# Tuning an antibody against a DUF2141 protein

The target is a DUF2141 domain-containing protein from Sphingomonadales.

Target sequence: MALAAPGDDGVTVTVAVSGLRNTKGLIRACLTTKPATFPECDKDPQSLRLSVPAQSGPALVFRHVAPGTYAVSLFHDENGNGRLDKTMGIPSEGYGFSRDAPVHFGPPKFDAAKVSIGSSDMTLAIKLRYIL

Starting antibody Fv, each chain numbered sequentially: VH: EVQLQESGPGLVQPSQSLSITCTVSGFSLSSSVIHWVRQSPGKGLEWLGVILPDGETLYNAAFISRLSISKDNSKSQVFFKMNSLQTNDTAIYFCVRNRGKDDEYDYWGQGTLVTVSA VL: DVLMTQTPLSLPVSLGDQASISCRSSQTLSYSNGSNDLEWYLQKPGQSPKLLIYKVSNRLSGVPDRFSGSGSGTDFTLKISRVEAADLGVYYCFQGGKPPFTFGGGTKLEIK

Modelled complex:
Amino acid sequence: MALAAPGDDGVTVTVAVSGLRNTKGLIRACLTTKPATFPECDKDPQSLRLSVPAQSGPALVFRHVAPGTYAVSLFHDENGNGRLDKTMGIPSEGYGFSRDAPVHFGPPKFDAAKVSIGSSDMTLAIKLRYIL
Amino acid sequence: EVQLQESGPGLVQPSQSLSITCTVSGFSLSSSVIHWVRQSPGKGLEWLGVILPDGETLYNAAFISRLSISKDNSKSQVFFKMNSLQTNDTAIYFCVRNRGKDDEYDYWGQGTLVTVSA
Amino acid sequence: DVLMTQTPLSLPVSLGDQASISCRSSQTLSYSNGSNDLEWYLQKPGQSPKLLIYKVSNRLSGVPDRFSGSGSGTDFTLKISRVEAADLGVYYCFQGGKPPFTFGGGTKLEIK
Repeated sequence: MALAAPGDDGVTVTVAVSGLRNTKGLIRACLTTKPATFPECDKDPQSLRLSVPAQSGPALVFRHVAPGTYAVSLFHDENGNGRLDKTMGIPSEGYGFSRDAPVHFGPPKFDAAKVSIGSSDMTLAIKLRYIL
Repeated sequence: EVQLQESGPGLVQPSQSLSITCTVSGFSLSSSVIHWVRQSPGKGLEWLGVILPDGETLYNAAFISRLSISKDNSKSQVFFKMNSLQTNDTAIYFCVRNRGKDDEYDYWGQGTLVTVSA
Repeated sequence: DVLMTQTPLSLPVSLGDQASISCRSSQTLSYSNGSNDLEWYLQKPGQSPKLLIYKVSNRLSGVPDRFSGSGSGTDFTLKISRVEAADLGVYYCFQGGKPPFTFGGGTKLEIK
């Protein structure tokens, strides 16, 4: 089946973030199709990545997203270092995934977070969770 | 000042249960992560499990059938219970407060020695 | 489970020598940006373990710069460039990447 070319026929995917504990730093989000690297977006050169100031109200707008099956990961990078910090194995910053896939002790599986993106613009609501 | 202090029975006979109380001060238990770690001459340091702020727990699979961790936030106490003790469970047991960020201390109690002996 | 194997088990040194302690994991500890959840602890006699190094190579505030950590994937090293009496004790590596979180078996740094 022919897929529409990216940019010409892609859709807008808005990630609406809730549950922010403060407005420090950035919200960083990743949109990927690759289960093997999820949620490690810097290992997927095809991933779509955005960062917005937490202060600016937390919506991340991905434009020209080709149809397909994706998972979204995001975290509240309070100190701006570009990564989800952990201490003694426990996340020290807020994080979330599409479908609000639970993450207590390790990353979720792609299948728990996957969503279908079709031919219409869509909004994905993701609630941040903070353990520490 | 952050402190954790373990209080346990000292001596336990085989097949009995172990109960240890970790009393904390200088921080809110309701927003903290507490690990349990033991140290024995034969096996060194072993991570046993963790309790999260909301009360959820994760146990080391080797201990999951006999280990229970709970807490009372209002009393600033974490409770460690392990059933069916054997002599190889002889160890110093520590409660450990997870550090909040990379460049901070984690806080360890001083440990409580539990000896399992007939 | 991720097994953490330390070598040597005992490391006798003279004061002023360089010491090198190895830690090998049974599975890779690498995360997306190349970082690894590998920590080093020192336990002195009669004390609880104390964190020295987090995320392979980052010294905790107050840890002297003669301590250095390195490595990636499955192979990690702690080096002490000039051993002092205060450095004696048992060193443990720890992985916090995959539950159950696990420690190495320990390396006792002691005087010849």

All structures and binding outcomes here are computed, not measured.

## Mutant 1

Problem: What does heavy His35Tyr + heavy Glu56Thr + light Asn33Arg do to the starting design?

Solution: It is expected to hurt badly, and no reliable binding arrangement emerges. Originally, heavy His35 rests against target Met88 and Ile90, while heavy Glu56 hydrogen-bonds to target His104. Tyrosine may crowd the first site and threonine fall short of the second, while light Arg33 could repel nearby target Arg83.

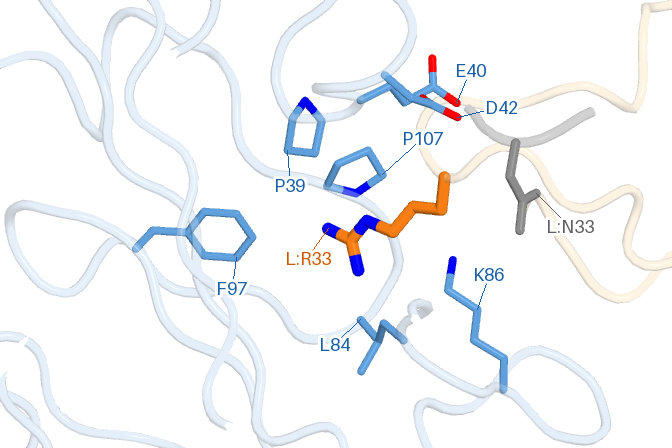
Light Asn33Arg overlaid on the earlier pose near target Glu40, Asp42 and Lys86, with old side chains gray, new ones orange and the target blue. These views use one predicted model apiece and draw its polar contacts as dashes; the discussion ignores those that don't recur across predictions.

## Mutant 2

Problem: How does light Ser30Leu + light Asn33Asp + light Phe101Val compare with the start?

Solution: It is a far better predicted binder and becomes the current lead. In CDR-L1, Asp33 settles against target Arg83, which asparagine only grazed, while Leu30 finds no lasting partner. In CDR-L3, the smaller Val101 trades target Gly89 for Met88.

Light Tyr31 also meets Arg83, light Asp37 forms a salt bridge with it, and light Gly96 gains a backbone hydrogen bond to Gly89. Charge matching plausibly contributes, though no mutation is tested alone.

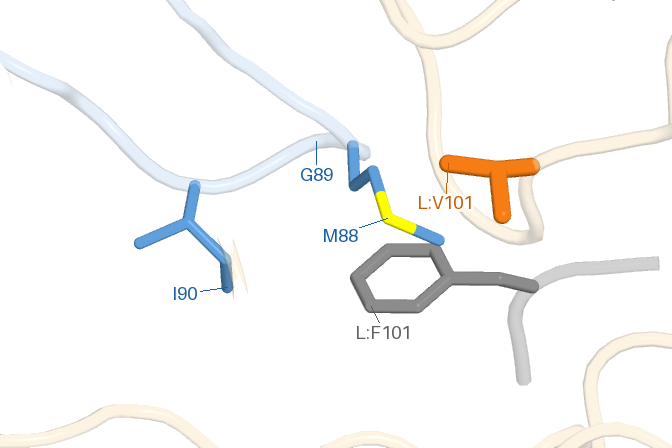
Light Phe101Val beside target Met88, Gly89 and Ile90.

## Mutant 3

Problem: What happens with heavy Leu52Ile + heavy Thr57Asp + light Pro99Phe?

Solution: The predicted effect is positive, making this the current lead. In CDR-H2, Ile52 keeps leucine's contact with target Ile131 and adds Phe105, while position 57 stays peripheral. Light Phe99 covers target Gly89 and Ile90, where the previous lead's proline had no consistent contact. Fuller coverage of these nonpolar surfaces may explain the gain.

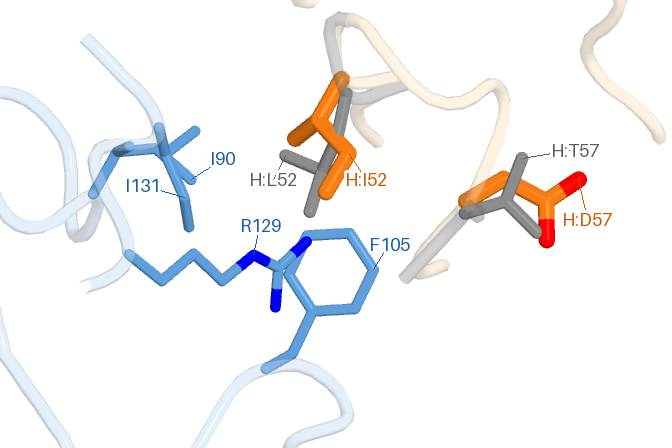
Heavy Leu52Ile + heavy Thr57Asp with target Ile90, Phe105, Arg129 and Ile131.

## Mutant 4

Problem: How does the current lead respond to heavy Arg99Lys + light Gly96Asp + light Lys98Ile?

Solution: The mutant is expected to be a much weaker binder. Heavy Lys99 still touches target Thr87 but loses arginine's backbone hydrogen bond. Light Asp96 bonds to the backbone of target Met88 instead of Gly89, and light position 98 remains unengaged. Heavy Val50, Ile52 and Glu56 all leave target Phe105, suggesting a shifted fit.

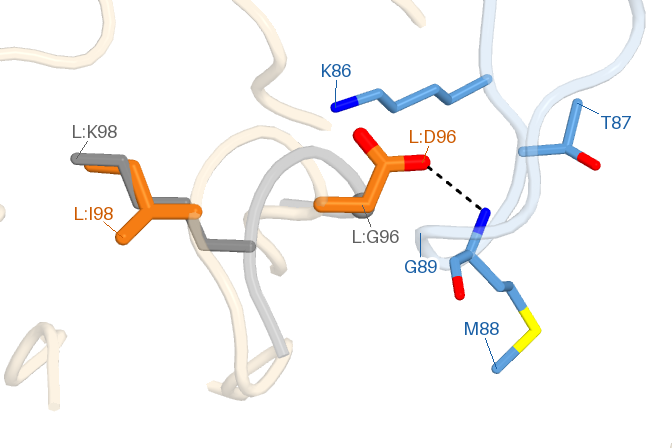
Light Gly96Asp + light Lys98Ile beside target Lys86 through Gly89.

## Mutant 5

Problem: What is the effect of heavy Ile52Thr + light Tyr31Leu?

Solution: The pair is predicted to be highly damaging, leaving the docking uncertain. Threonine offers less nonpolar surface to target Phe105 and Ile131 than isoleucine, and leucine lacks the aromatic face tyrosine can offer target Arg83. Either loss could matter.

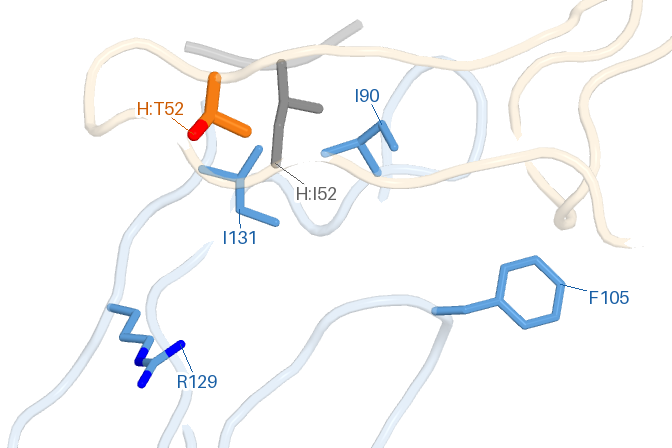
Heavy Ile52Thr with target Ile90, Phe105, Arg129 and Ile131.

## Mutant 6

Problem: In CDR-H3, how does heavy Asn98Tyr + heavy Arg99Asn fare?

Solution: The predicted effect is strongly negative, with no dependable model of the complex. In the current lead, both residues hydrogen-bond to target Thr87, and Asn98 also nestles against target Ile90 and Leu132. A bulky tyrosine probably cannot reproduce that small amide's geometry.

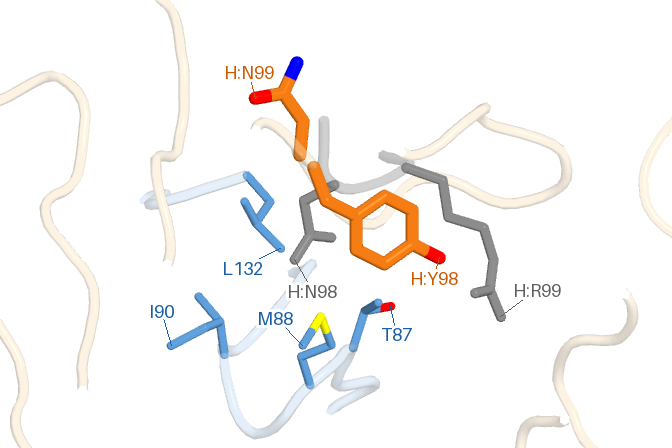
Heavy Asn98Tyr + heavy Arg99Asn near target Thr87, Met88, Ile90 and Leu132.

## Mutant 7

Problem: What follows from heavy Val50Ala + light Phe94Tyr?

Solution: This is a much poorer predicted binder. Shortening heavy Val50 removes its contact with target Phe105. Heavy Ile52 and Glu56 lose that ring too, and Glu56's hydrogen bond to target His104 disappears. Light Tyr94 keeps phenylalanine's contact with target Met88, though its hydroxyl may suit that greasy neighbor poorly.

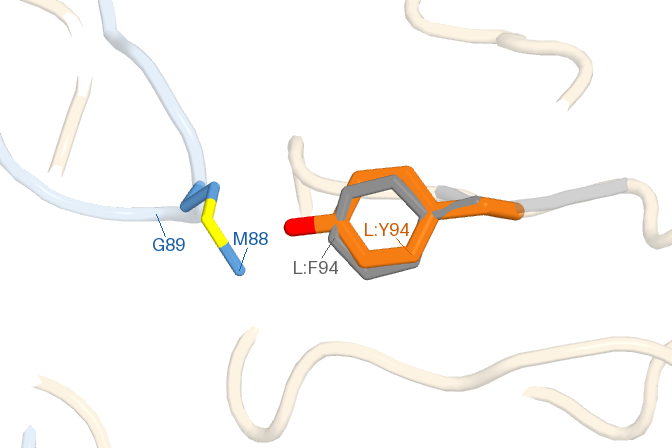
Light Phe94Tyr by target Met88 and Gly89, with the old binder overlaid on the new pose.

## Mutant 8

Problem: Where does heavy Val33Ile + light Asp37Gly + light Gly96Ile leave the design?

Solution: It is expected to bind far more weakly, and its placement is unresolved. Light Gly37 cannot keep the salt bridge to target Arg83. Isoleucine may also crowd heavy position 33, against target Ile90 and Leu132, or light position 96, whose backbone bonds to target Gly89.

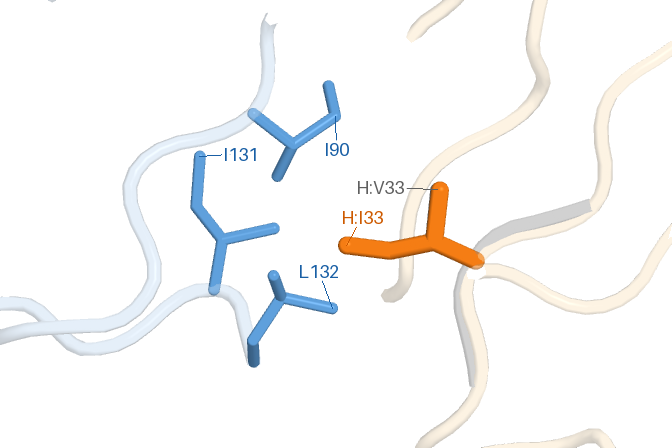
Heavy Val33Ile overlaid on the earlier pose near target Ile90, Ile131 and Leu132.

## Mutant 9

Problem: What comes of heavy Leu58Ile + light Phe99Tyr?

Solution: These mutations are expected to hurt. Light Tyr99 gains a hydrogen bond to the backbone of target Gly89 but gives up Ile90. Heavy Ile58 only brushes target Phe105, which leucine pressed against, and heavy Val50, Ile52 and Glu56 lose it altogether. The new bond apparently cannot repay the lost packing.

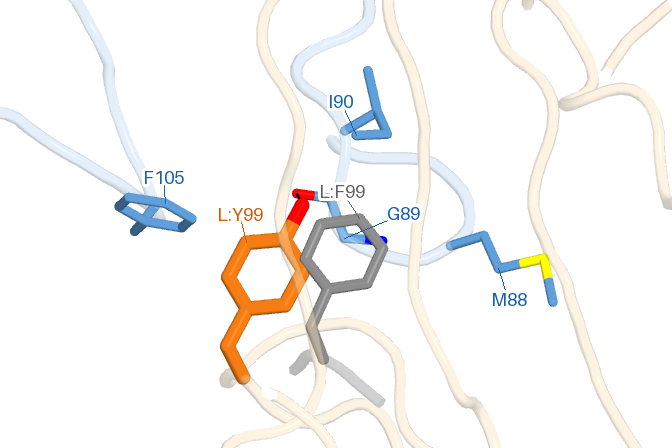
Light Phe99Tyr with target Met88, Gly89, Ile90 and Phe105.

## Mutant 10

Problem: How does heavy Leu58Phe + heavy Asp106Tyr + light Tyr31His perform?

Solution: A large negative effect is predicted. Locally, little looks amiss: heavy Phe58 reaches target His104 as well as Phe105, heavy Tyr106 engages target Met88 more fully than aspartate, and light His31 retains target Arg83. However, heavy Val50, Ile52 and Glu56 again leave Phe105, perhaps displaced by the added bulk.

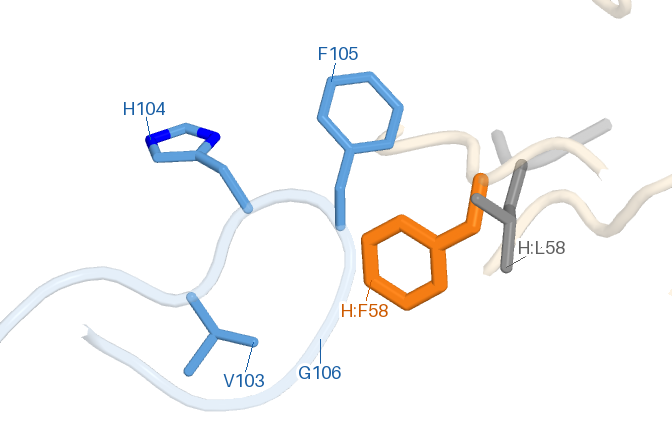
Heavy Leu58Phe beside target Val103 through Gly106.

## Mutant 11

Problem: What about heavy His35Asn + heavy Pro53Met + light Asp37Asn?

Solution: The combination is predicted to be severely damaging, and no convincing complex forms. Light Asn37 lacks the charge that paired with target Arg83. Heavy Asn35 may cover target Met88 less well than histidine, and replacing heavy Pro53, which skims target Ile131, could loosen CDR-H2.

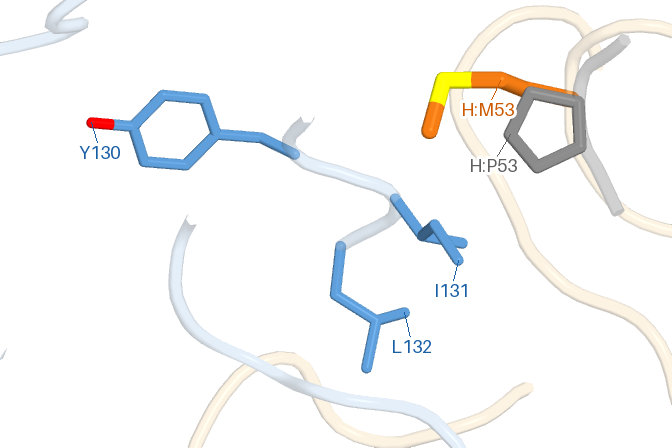
Heavy Pro53Met near target Tyr130, Ile131 and Leu132.

## Mutant 12

Problem: What changes with heavy Ser31Ile + light Tyr31Glu + light Phe99Tyr?

Solution: The result is a far poorer predicted binder. Light Glu31 abandons tyrosine's contact with target Arg83 and lands near the like-charged target Glu40, so acid placement seems to matter. Light Tyr99 loses its hold on target Gly89 and Ile90. Heavy position 31 stays disengaged.

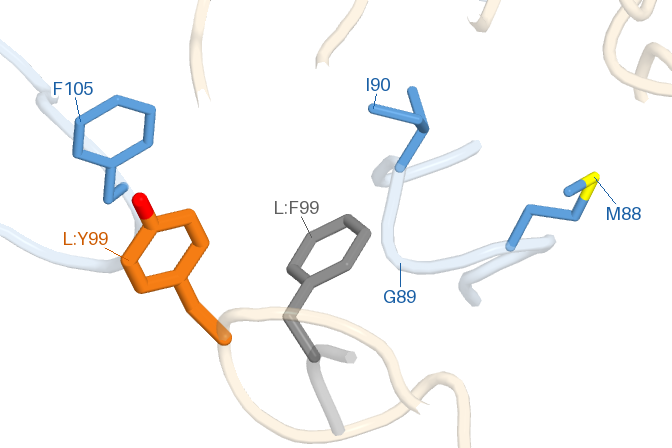
Light Phe99Tyr with target Met88, Gly89, Ile90 and Phe105.

## Mutant 13

Problem: What does heavy Arg99Leu + light Tyr31Gly + light Asp33Thr bring?

Solution: It is expected to hurt considerably. Heavy Leu99 keeps the backbone hydrogen bond to target Thr87 but not the packing. Light Gly31 loses target Arg83, light Thr33 merely grazes it, and light Asp37's salt bridge breaks. Light Ser32 also releases target Asp42, suggesting that the CDR-L1 contacts support one another.

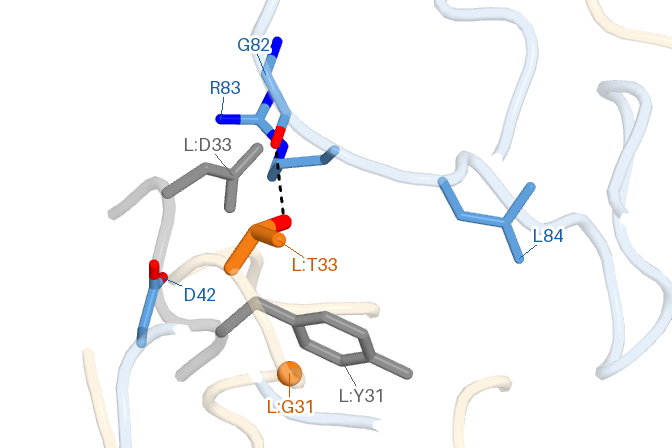
Light Asp33Thr + light Tyr31Gly near target Asp42, Arg83 and Leu84, with the old binder overlaid on the new pose.

## Mutant 14

Problem: How does heavy Asp57Lys + light Asp33Glu compare with the current lead?

Solution: It is expected to be a stronger binder and takes the lead. Light Glu33 keeps aspartate's contact with target Arg83 and adds a salt bridge, probably through its longer reach. Heavy position 57 remains at the fringe of target Phe105, though its charge reversal may also contribute.

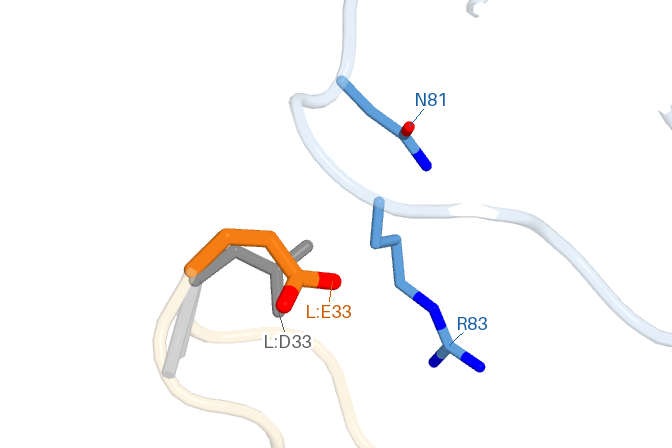
Light Asp33Glu with target Asn81 and Arg83.

## What this target wants

Mutant 14 is the best overall and a far better predicted binder than the start. It carries heavy Leu52Ile + heavy Thr57Lys + light Ser30Leu + light Asn33Glu + light Pro99Phe + light Phe101Val.

Final sequence: VH: EVQLQESGPGLVQPSQSLSITCTVSGFSLSSSVIHWVRQSPGKGLEWLGVIIPDGEKLYNAAFISRLSISKDNSKSQVFFKMNSLQTNDTAIYFCVRNRGKDDEYDYWGQGTLVTVSA VL: DVLMTQTPLSLPVSLGDQASISCRSSQTLLYSEGSNDLEWYLQKPGQSPKLLIYKVSNRLSGVPDRFSGSGSGTDFTLKISRVEAADLGVYYCFQGGKFPVTFGGGTKLEIK

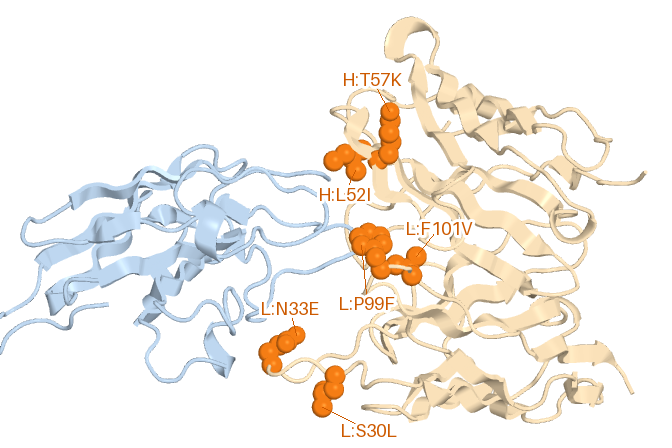
The final complex, with the target pale blue, the binder pale orange and side chains that differ from the start as orange spheres.

Around target Arg83, the predictions favor acids at light 33 and 37 and tyrosine at light 31. Along target Thr87 to Ile90, they favor hydrogen bonds from heavy Asn98, heavy Arg99 and the backbone of light Gly96. Close packing there comes from heavy Val33 and His35 and light Phe94, Phe99 and Val101. At target Phe105, they favor aliphatic heavy Val50, Ile52 and Leu58, with heavy Glu56 bonding to neighboring target His104.

The predictions argue against removing the acids near Arg83, placing one at light 31, enlarging light Gly96 or heavy Asn98, and gaining contacts at the expense of Phe105 packing. Because every mutant combines mutations, these single-position preferences remain inferences.